# Mutating a nanobody against an Actinomycetes sulfurtransferase

The target was a sulfurtransferase from Actinomycetes.

Target sequence: MGVNYMVVAMDPTQQMIDAEAFLQAAQRRWPGCQAVVEDPATHISDATVVSPPDAPPFSVIHFPDNRFITTDAHPQVAAEIAAWIRSLHPDPSLVLWYTDEGFTGHTVLTPGITPTQIDHQWVDHRDHDPYTEYPQYVY

Starting nanobody (numbered sequentially along the chain): QLQLVESGGGLVQAGGSLRLSCTASGSPSAMGWFRQGPGKEREFVAVINIAIGITYYVDSVKGRFTISRDNAKNTLYLQMNSLKSEDTAVYYCAALVLGPNSRDYWGKGTRVTVSS

Structure prediction before any mutation:
């Protein structure tokens, strides 16, 4: 059906913000969102944000190792979410990628990147094999 | 509805190895293994992101357990090496499906018993 998107900390020694900070940031960004701490006994993820009822519907899901945040948002909103996630991480050495669940391409999320730049800087994996070009991150 | 079928559980001596399998009937965003030991709450063991194949483990199994998948067969594996008595549990396969009602799906579990 639709394609899901994610932001990933590609260096295994690095992490994004934790679940608590993620939920607090989401509540500031989307007043009226539903922010849920997931039960670790019953959920793979540890935190879920559901868009406010008066916004286009989407979810943003955070995972326990602080390396993945996924969304089912429409592509334009997904790029906005990715830019927002990058903005929460001031450390320029943190390597964040925006990608889709098919791993068909990616954009490197540099500090200050905009949603338009995320679209325009998309690297198509049909043309650039990530397993050859980025062996330090994907194997 | 996504369905998950685990197999591969059994009785094994401490220090031994066992491989669990889980076949999924759909297209999850992430899959993982949980376990529930006697008298304990269910706990996370390992997860794999389906798109990238990046994995995450609870500390107590790092270096001993390996999660992997075969996307062509829609099958998740857990290779368990250097088994300890504290690894005795019912192991559950789990899958996350993203969508309007994102949902975790669970298998019925497969029993692993590690004897000393």
């Amino acid at each position: 059906m639709g394609v899901n998107y994610m932001v990933v900390a590609m260096d295994p020694t690095q992490q994004m913000i934790d679940a608590e900070a993620f939920l607090q940031a989401a509540q500031r960004r989307w007043p009226g969102c539903q922010a849920v701490v997931e039960d670790p006994a019953t959920h793979i993820s540890d935190a879920t944000v559901v868009s406010p009822p008066d916004a286009p519907p989407f979810s943003v899901i955070h995972f326990p190792d602080n390396r993945f945040i996924t969304t089912d948002a429409h592509p334009q909103v997904a790029a906005e979410i990715a830019a927002w996630i990058r903005s929460l991480h001031p450390d320029p050495s943190l390597v964040l990628w925006y990608t889709d669940e098919g791993f068909t391409g990616h954009t490197v999320l540099t500090p200050g990147i905009t949603p338009t730049q995320i679209d325009h800087q998309w690297v198509d994996h049909r043309d650039h094999d990530p397993y050859t070009e980025y062996p330090q991150y994907v194997y | 509805q996504l369905q998950l079928v685990e197999s591969g559980g059994g009785l094994v001596q401490a220090g031994g190895s066992l491989r669990l399998s889980c076949t999924a009937s759909g297209s999850p965003s992430a899959m993982g293994w949980f376990r529930q030991g006697p008298g304990k709450e269910r706990e996370f063991v390992a997860v794999i992101n389906i798109a990238i194949g990046i994995t995450y483990y609870v500390d107590s199994v790092k270096g001993r357990f390996t999660i992997s998948r075969d996307n062509a067969k829609n099958t998740l594996y857990l290779q368990m090496n250097s088994l300890k008595s504290e690894d005795t549990a019912v192991y559950y396969c789990a899958a996350l499906v993203l969508g309007p009602n994102s949902r975790d799906y669970w298998g019925k579990g497969t029993r692993v018993t590690v004897s000393s």

All structures and binding outcomes here were computed rather than measured.

## 1. M31L

Binder Met31, which only grazed target Ile44, became leucine. Taken alone, M31L was predicted to bind much less tightly than the parent. Leu31 held no steady target contact, although binder Arg42 gained a hydrogen bond to the backbone of target Ala41. These small changes did not explain so large a drop.

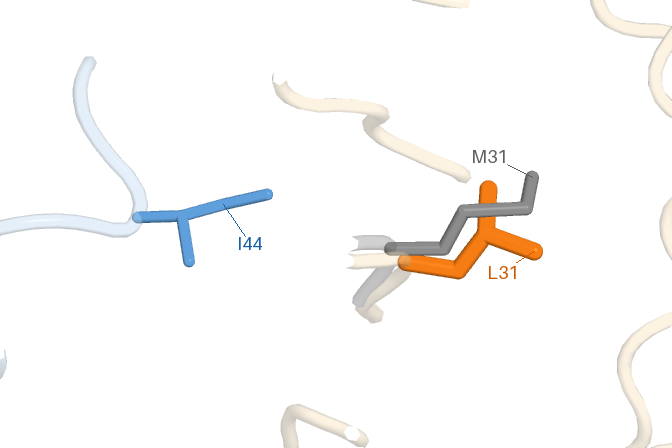
M31L near target Ile44, with the old side chain gray, the new one orange and the target blue. Here and below, any dashes link polar atoms that lie close in one sampled model; a bond that most other predictions lack is treated as absent in the text.

## 2. G99Y+D104S

Binder Gly99 brushed target Ser59 and Asp72, while binder Asp104 rested on target His43 and hydrogen-bonded to the Ile44 backbone. I'd call G99Y+D104S a heavy loser for predicted binding. Tyr99 reached target Met1 and Gly2, bonding to the latter's backbone, but Ser104 only skimmed the target's Thr42 to Ile44 loop. Losing the aspartate's hydrogen bond was a plausible cause, though neither mutation was tested separately.

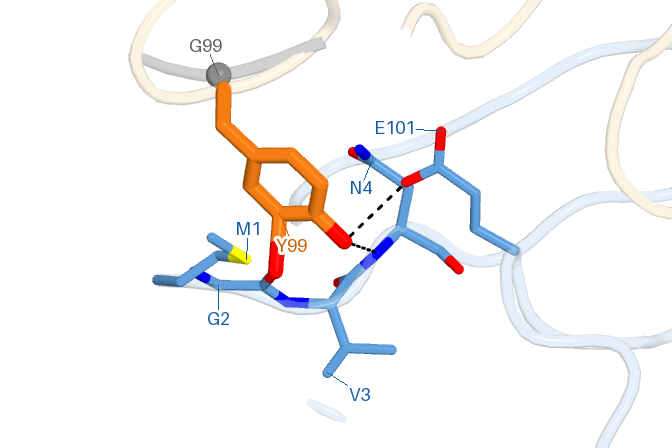
G99Y near target Met1, Gly2 and Asn4, with the old binder laid onto the new pose.

## 3. M31V+L96K

Binder Met31 lay at the edge of target Ile44, and binder Leu96 sat against target Phe63. The predicted consequence of M31V+L96K was weakened binding. Val31 remained marginal, while Lys96 kept Phe63, added target Ile44 and hydrogen-bonded to target Ser45. Binder Arg42 again bonded to the target backbone. Burying a charge among hydrophobic residues may have outweighed these gains, or losing Met31 may have hurt.

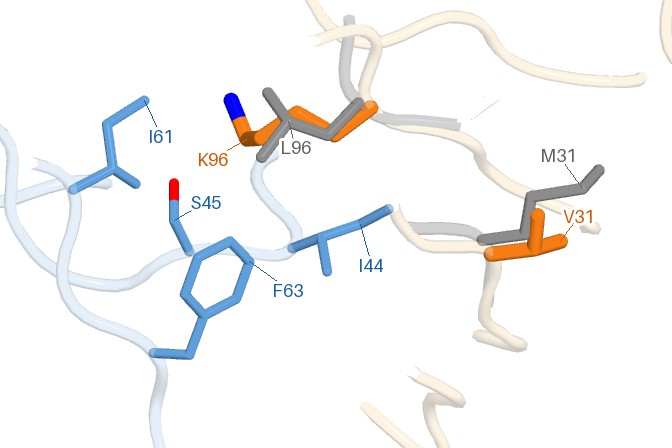
M31V+L96K with target Ile44, Ser45, Ile61 and Phe63.

## 4. A51Q

Binder Ala51, nestled against target Met6 and Glu101, became glutamine. On its own, A51Q was expected to bind far less tightly than the parent. Gln51 retained Glu101 but lost Met6, so a polar amide may have been a poor substitute for a methyl group beside that methionine.

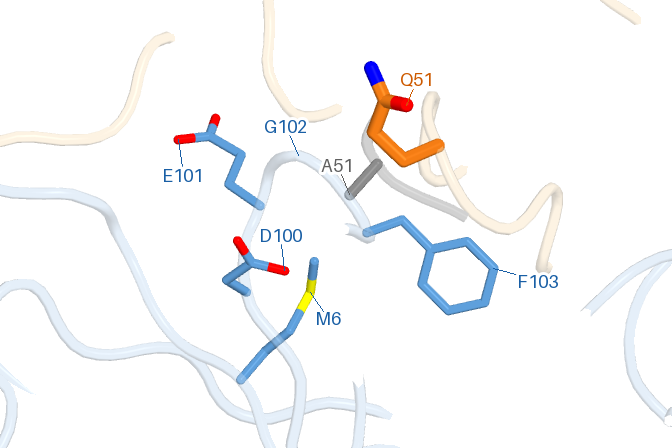
A51Q with target Met6, Glu101 and Phe103.

## 5. S29P+I52Y

Binder Ser29 hydrogen-bonded to target Glu101, and binder Ile52 lay against target Val8 and Phe103. I'd call S29P+I52Y a loser for modelled binding, by a wide margin. No reliable pose emerged, so there were no new contacts to read. Proline lacks serine's hydroxyl and tyrosine needs more room than isoleucine, so either could have been responsible.

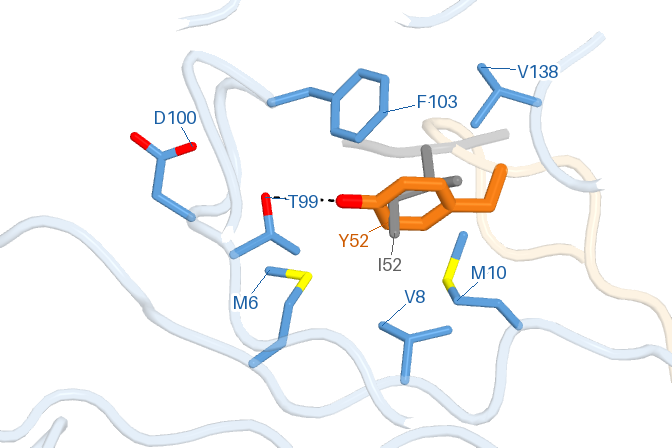
I52Y with target Val8, Met10, Thr99 and Phe103.

## 6. L98E+S102A

Binder Leu98 contacted target Asn4, Ile61 and Thr70, and binder Ser102 just reached Ile61. The computed consequence of L98E+S102A was roughly preserved binding, and the starting design remained the parent. Glu98 gave up Asn4, kept the other contacts and hydrogen-bonded to Thr70, while Ala102 stayed peripheral. The new bond may have offset the lost packing.

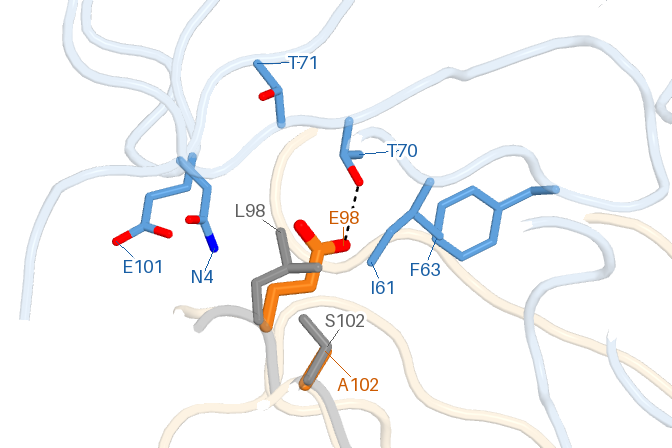
L98E+S102A with target Asn4, Ile61 and Thr70.

## 7. A30V

Binder Ala30, in faint contact with target Ile44 and Phe63, became valine. Taken alone, A30V was predicted to bind more tightly, and it became the parent. Val30 pressed against target Phe63 and Phe68, probably filling space beside these aromatic strand residues that alanine had left open. Binder Arg42 also bonded to the target Ala41 backbone, but that had happened in losing variants too.

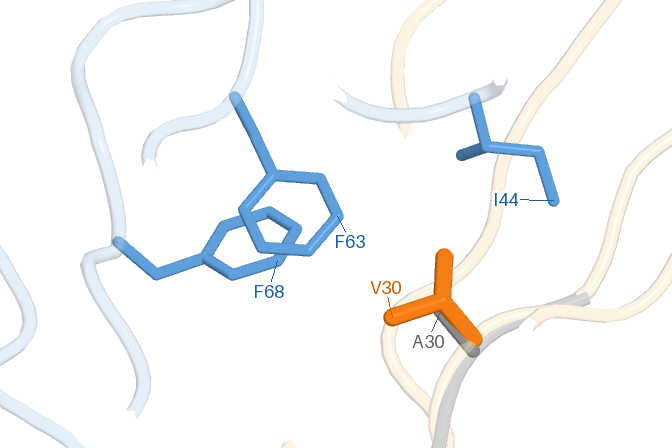
A30V with target Ile44, Phe63 and Phe68.

## 8. I52T

In this parent, binder Ile52 touched target Val8, Met10, Thr99 and Phe103. I'd call I52T a loser for predicted binding. Thr52 kept only Phe103. Threonine is branched like isoleucine but smaller and more polar, so it likely covered this mostly hydrophobic patch less well.

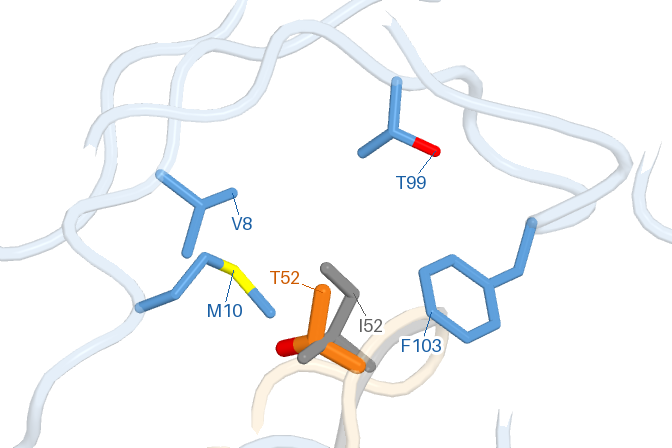
I52T with target Val8, Met10, Thr99 and Phe103.

## 9. V30L+Y56H

Binder Val30 sat on target Phe63 and Phe68, and binder Tyr56 lay across target Pro64, Asp65 and Phe68. V30L+Y56H resulted in weaker modelled binding. Leu30 kept both rings, but His56 held only Asp65. Elsewhere, binder Ile54 gained target Met10, while binder Val47, Ala51 and Ile52 lost target Ile44, Glu101 and Val8, respectively. I suspected the smaller, more polar histidine, although leucine could also have shifted the fit.

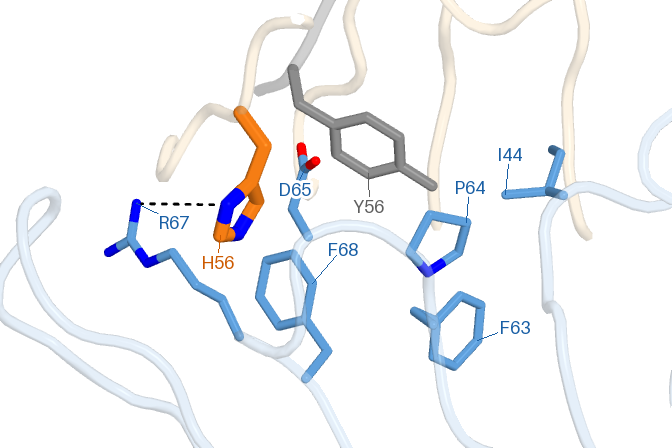
Y56H with target Pro64, Asp65, Arg67 and Phe68.

## 10. V30I+Y56M

The same binder residues changed again: Val30 on target Phe63 and Phe68, and Tyr56 on target Pro64, Asp65 and Phe68. Taken as a pair, V30I+Y56M was predicted to bind more tightly, and it became the parent.

Ile30 kept both rings, and Met56 contacted target Asp65, Arg67 and Phe68. Binder Phe34 and Arg42 gained target Pro40, with Arg42 also settling against target Ala41. Binder Asn49, Ala51 and Ile52 lost their packing against target Phe68, Glu101 and Val8, respectively. Flexible, nonpolar methionine may have fitted well beside Arg67 and Phe68, but neither mutation was isolated.

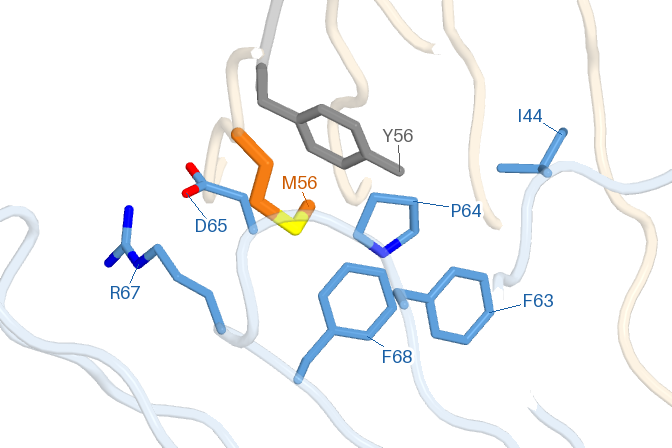
Y56M with target Pro64, Asp65, Arg67 and Phe68.

## 11. I52H+M56W

Binder Ile52 now leaned on target Phe103, and binder Met56 on target Asp65, Arg67 and Phe68. I'd call I52H+M56W a big loser for computed binding. His52 kept Phe103, while Trp56 traded Arg67 for target Phe63. Binder Phe34 and Arg42 lost target Pro40, and binder Ile54 lost target Val8. The bulky indole may have displaced the binder, or histidine may have been too polar for its surroundings.

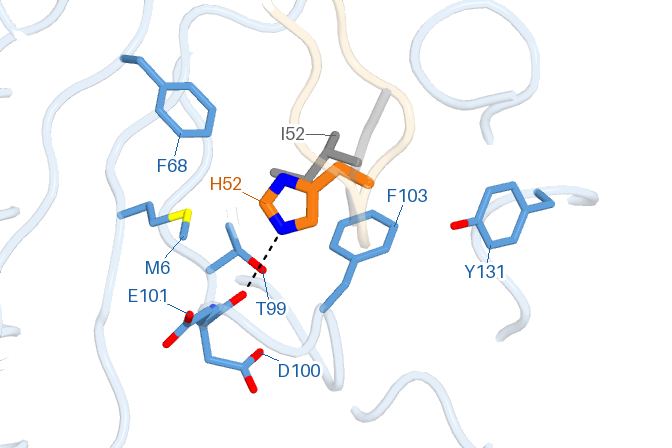
I52H with target Met6, Phe68, Thr99 and Phe103.

## 12. I30S+S102F

Binder Ile30 contacted target Phe63 and Phe68, while binder Ser102 grazed target Ile61. The predicted consequence of I30S+S102F was greatly weakened binding. Ser30 kept only a faint touch on Phe68, whereas Phe102 settled onto target Ile61 and Asp72. Binder Asn49 regained Phe68, and binder Val47 lost target Ile44. Given the A30V result, lost hydrophobic packing at position 30 seemed the likelier cause.

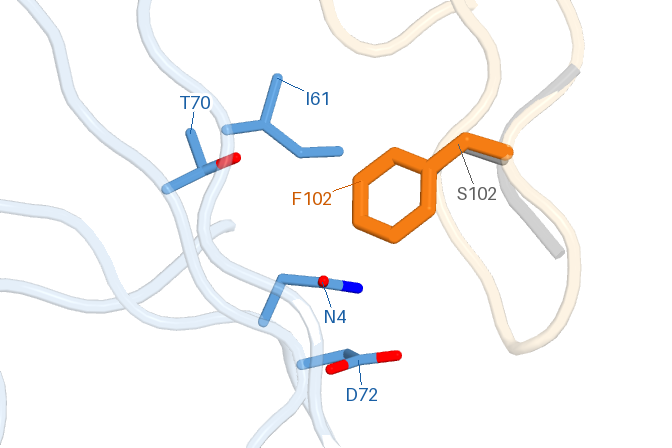
S102F with target Asn4, Ile61, Thr70 and Asp72.

## 13. I30V+N49S

Binder Ile30 lay on target Phe63 and Phe68, and binder Asn49 only brushed target Met6 and Phe68. Taken together, I30V+N49S was expected to bind more tightly, and both mutations were carried forward. Val30 kept both rings, and Ser49 fitted against Phe68. Binder Ile54 gained target Met10, and binder Leu98 gained target Thr70. The smaller side chains may have let the surfaces sit closer, though their separate contributions were unknown.

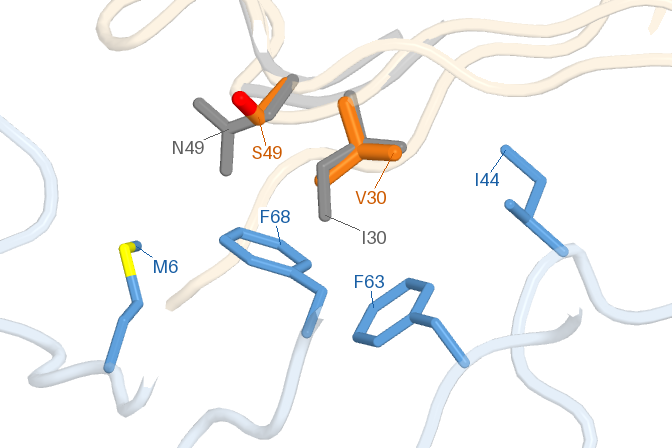
I30V+N49S with target Met6, Ile44, Phe63 and Phe68.

## 14. M56K

Binder Met56, lying against target Asp65, Arg67 and Phe68, became lysine. I'd call M56K a severe loser for predicted binding. The complex had no dependable pose, leaving the reason uncertain. Lysine could in principle pair with Asp65, but its charge may have been unwelcome beside positive Arg67 and nonpolar Phe68.

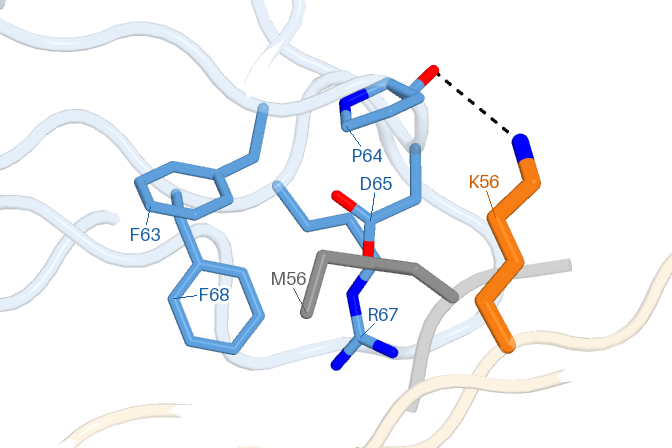
M56K with target Asp65, Arg67 and Phe68.

## 15. A51Y

Binder Ala51, whose backbone now hydrogen-bonded to target Tyr131, became tyrosine. The modelled consequence of A51Y was essentially preserved binding, and the parent stayed. Tyr51 kept that bond, which needs no particular side chain, and added contact with target Glu101. Size alone therefore seemed a poor explanation for A51Q, although that variant had a different parent.

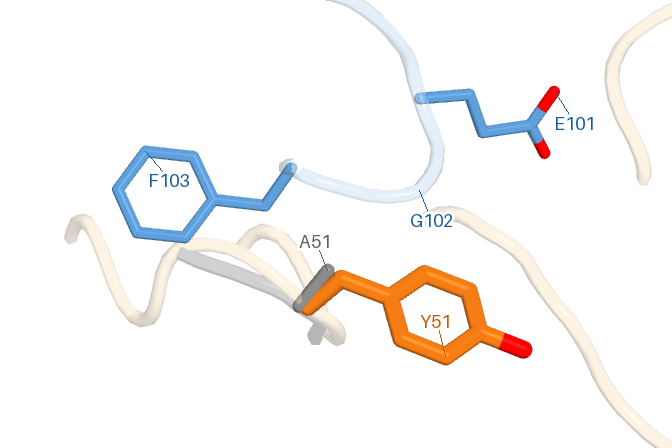
A51Y with target Glu101, Gly102 and Phe103.

## 16. S29T+G99L

Binder Ser29 touched and hydrogen-bonded to target Glu101, while binder Gly99 skimmed target Asn4 and Asp72. As a pair, S29T+G99L was predicted to bind about as tightly as the parent, and it was not kept. Thr29 preserved both interactions, as expected with its hydroxyl retained. Leu99 reached target Gly2, where the possibly mobile chain end may have offered little.

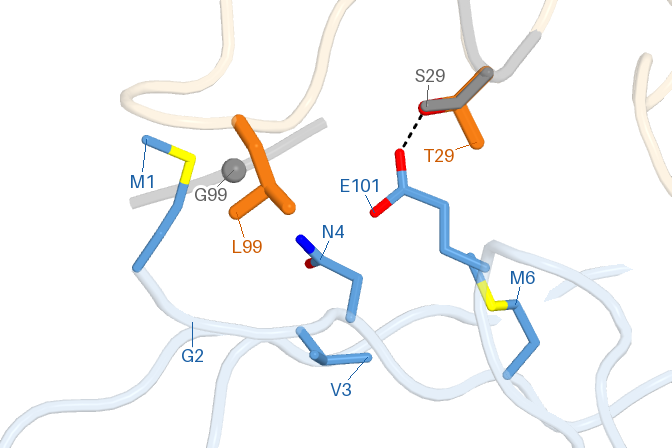
S29T+G99L with target Gly2, Asn4 and Glu101.

## The final design and what the predictions favored

The best design was variant 13, carrying A30V+N49S+Y56M relative to the start. Its predicted binding was far better than the starting design's, and its interface was modelled with confidence.

Final sequence: QLQLVESGGGLVQAGGSLRLSCTASGSPSVMGWFRQGPGKEREFVAVISIAIGITMYVDSVKGRFTISRDNAKNTLYLQMNSLKSEDTAVYYCAALVLGPNSRDYWGKGTRVTVSS

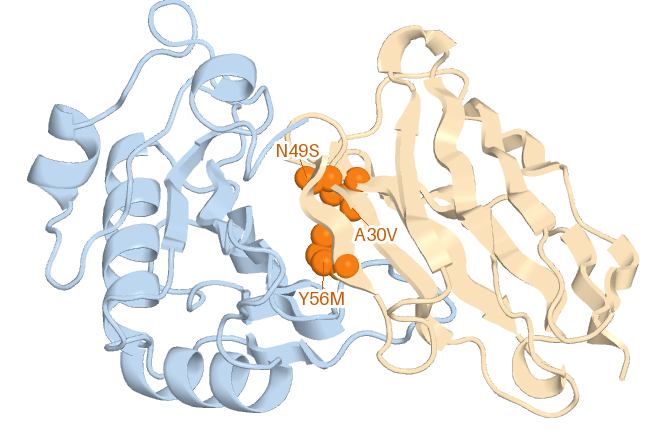
The final complex, with the target pale blue, the binder pale orange and the A30V+N49S+Y56M side chains as orange spheres.

The predictions favored snug packing around target Phe63 and Phe68, supplied by binder Val30, Ser49, Met56 and Leu96. That meant valine or isoleucine at position 30, a flexible nonpolar chain at 56 and, alongside Val30, a small residue at 49. Binder Ile52 and Ile54 extended this hydrophobic cover to target Phe103, Val8 and Met10.

The target's Pro40 to Ile44 loop was held by binder Phe34, Arg42, Val47, Ala94, Asp104 and Trp106, through packing and hydrogen bonds to its backbone. A hydroxyl at binder position 29 suited target Glu101. Binder Lys62 formed a salt bridge with target Asp65, although binder Asp59 placed a like charge nearby, and neither was varied.

The predictions argued against replacing binder Met31 and against Gln51, Thr52 or Lys56. With less certainty, since they came in pairs, they also disfavored Ser30, Lys96, Ser104, aromatic rings at 52, and histidine or tryptophan at 56. Extra contacts from binder positions 99 and 102 never came with a predicted gain, whereas every improvement involved residues facing target Phe63 or Phe68.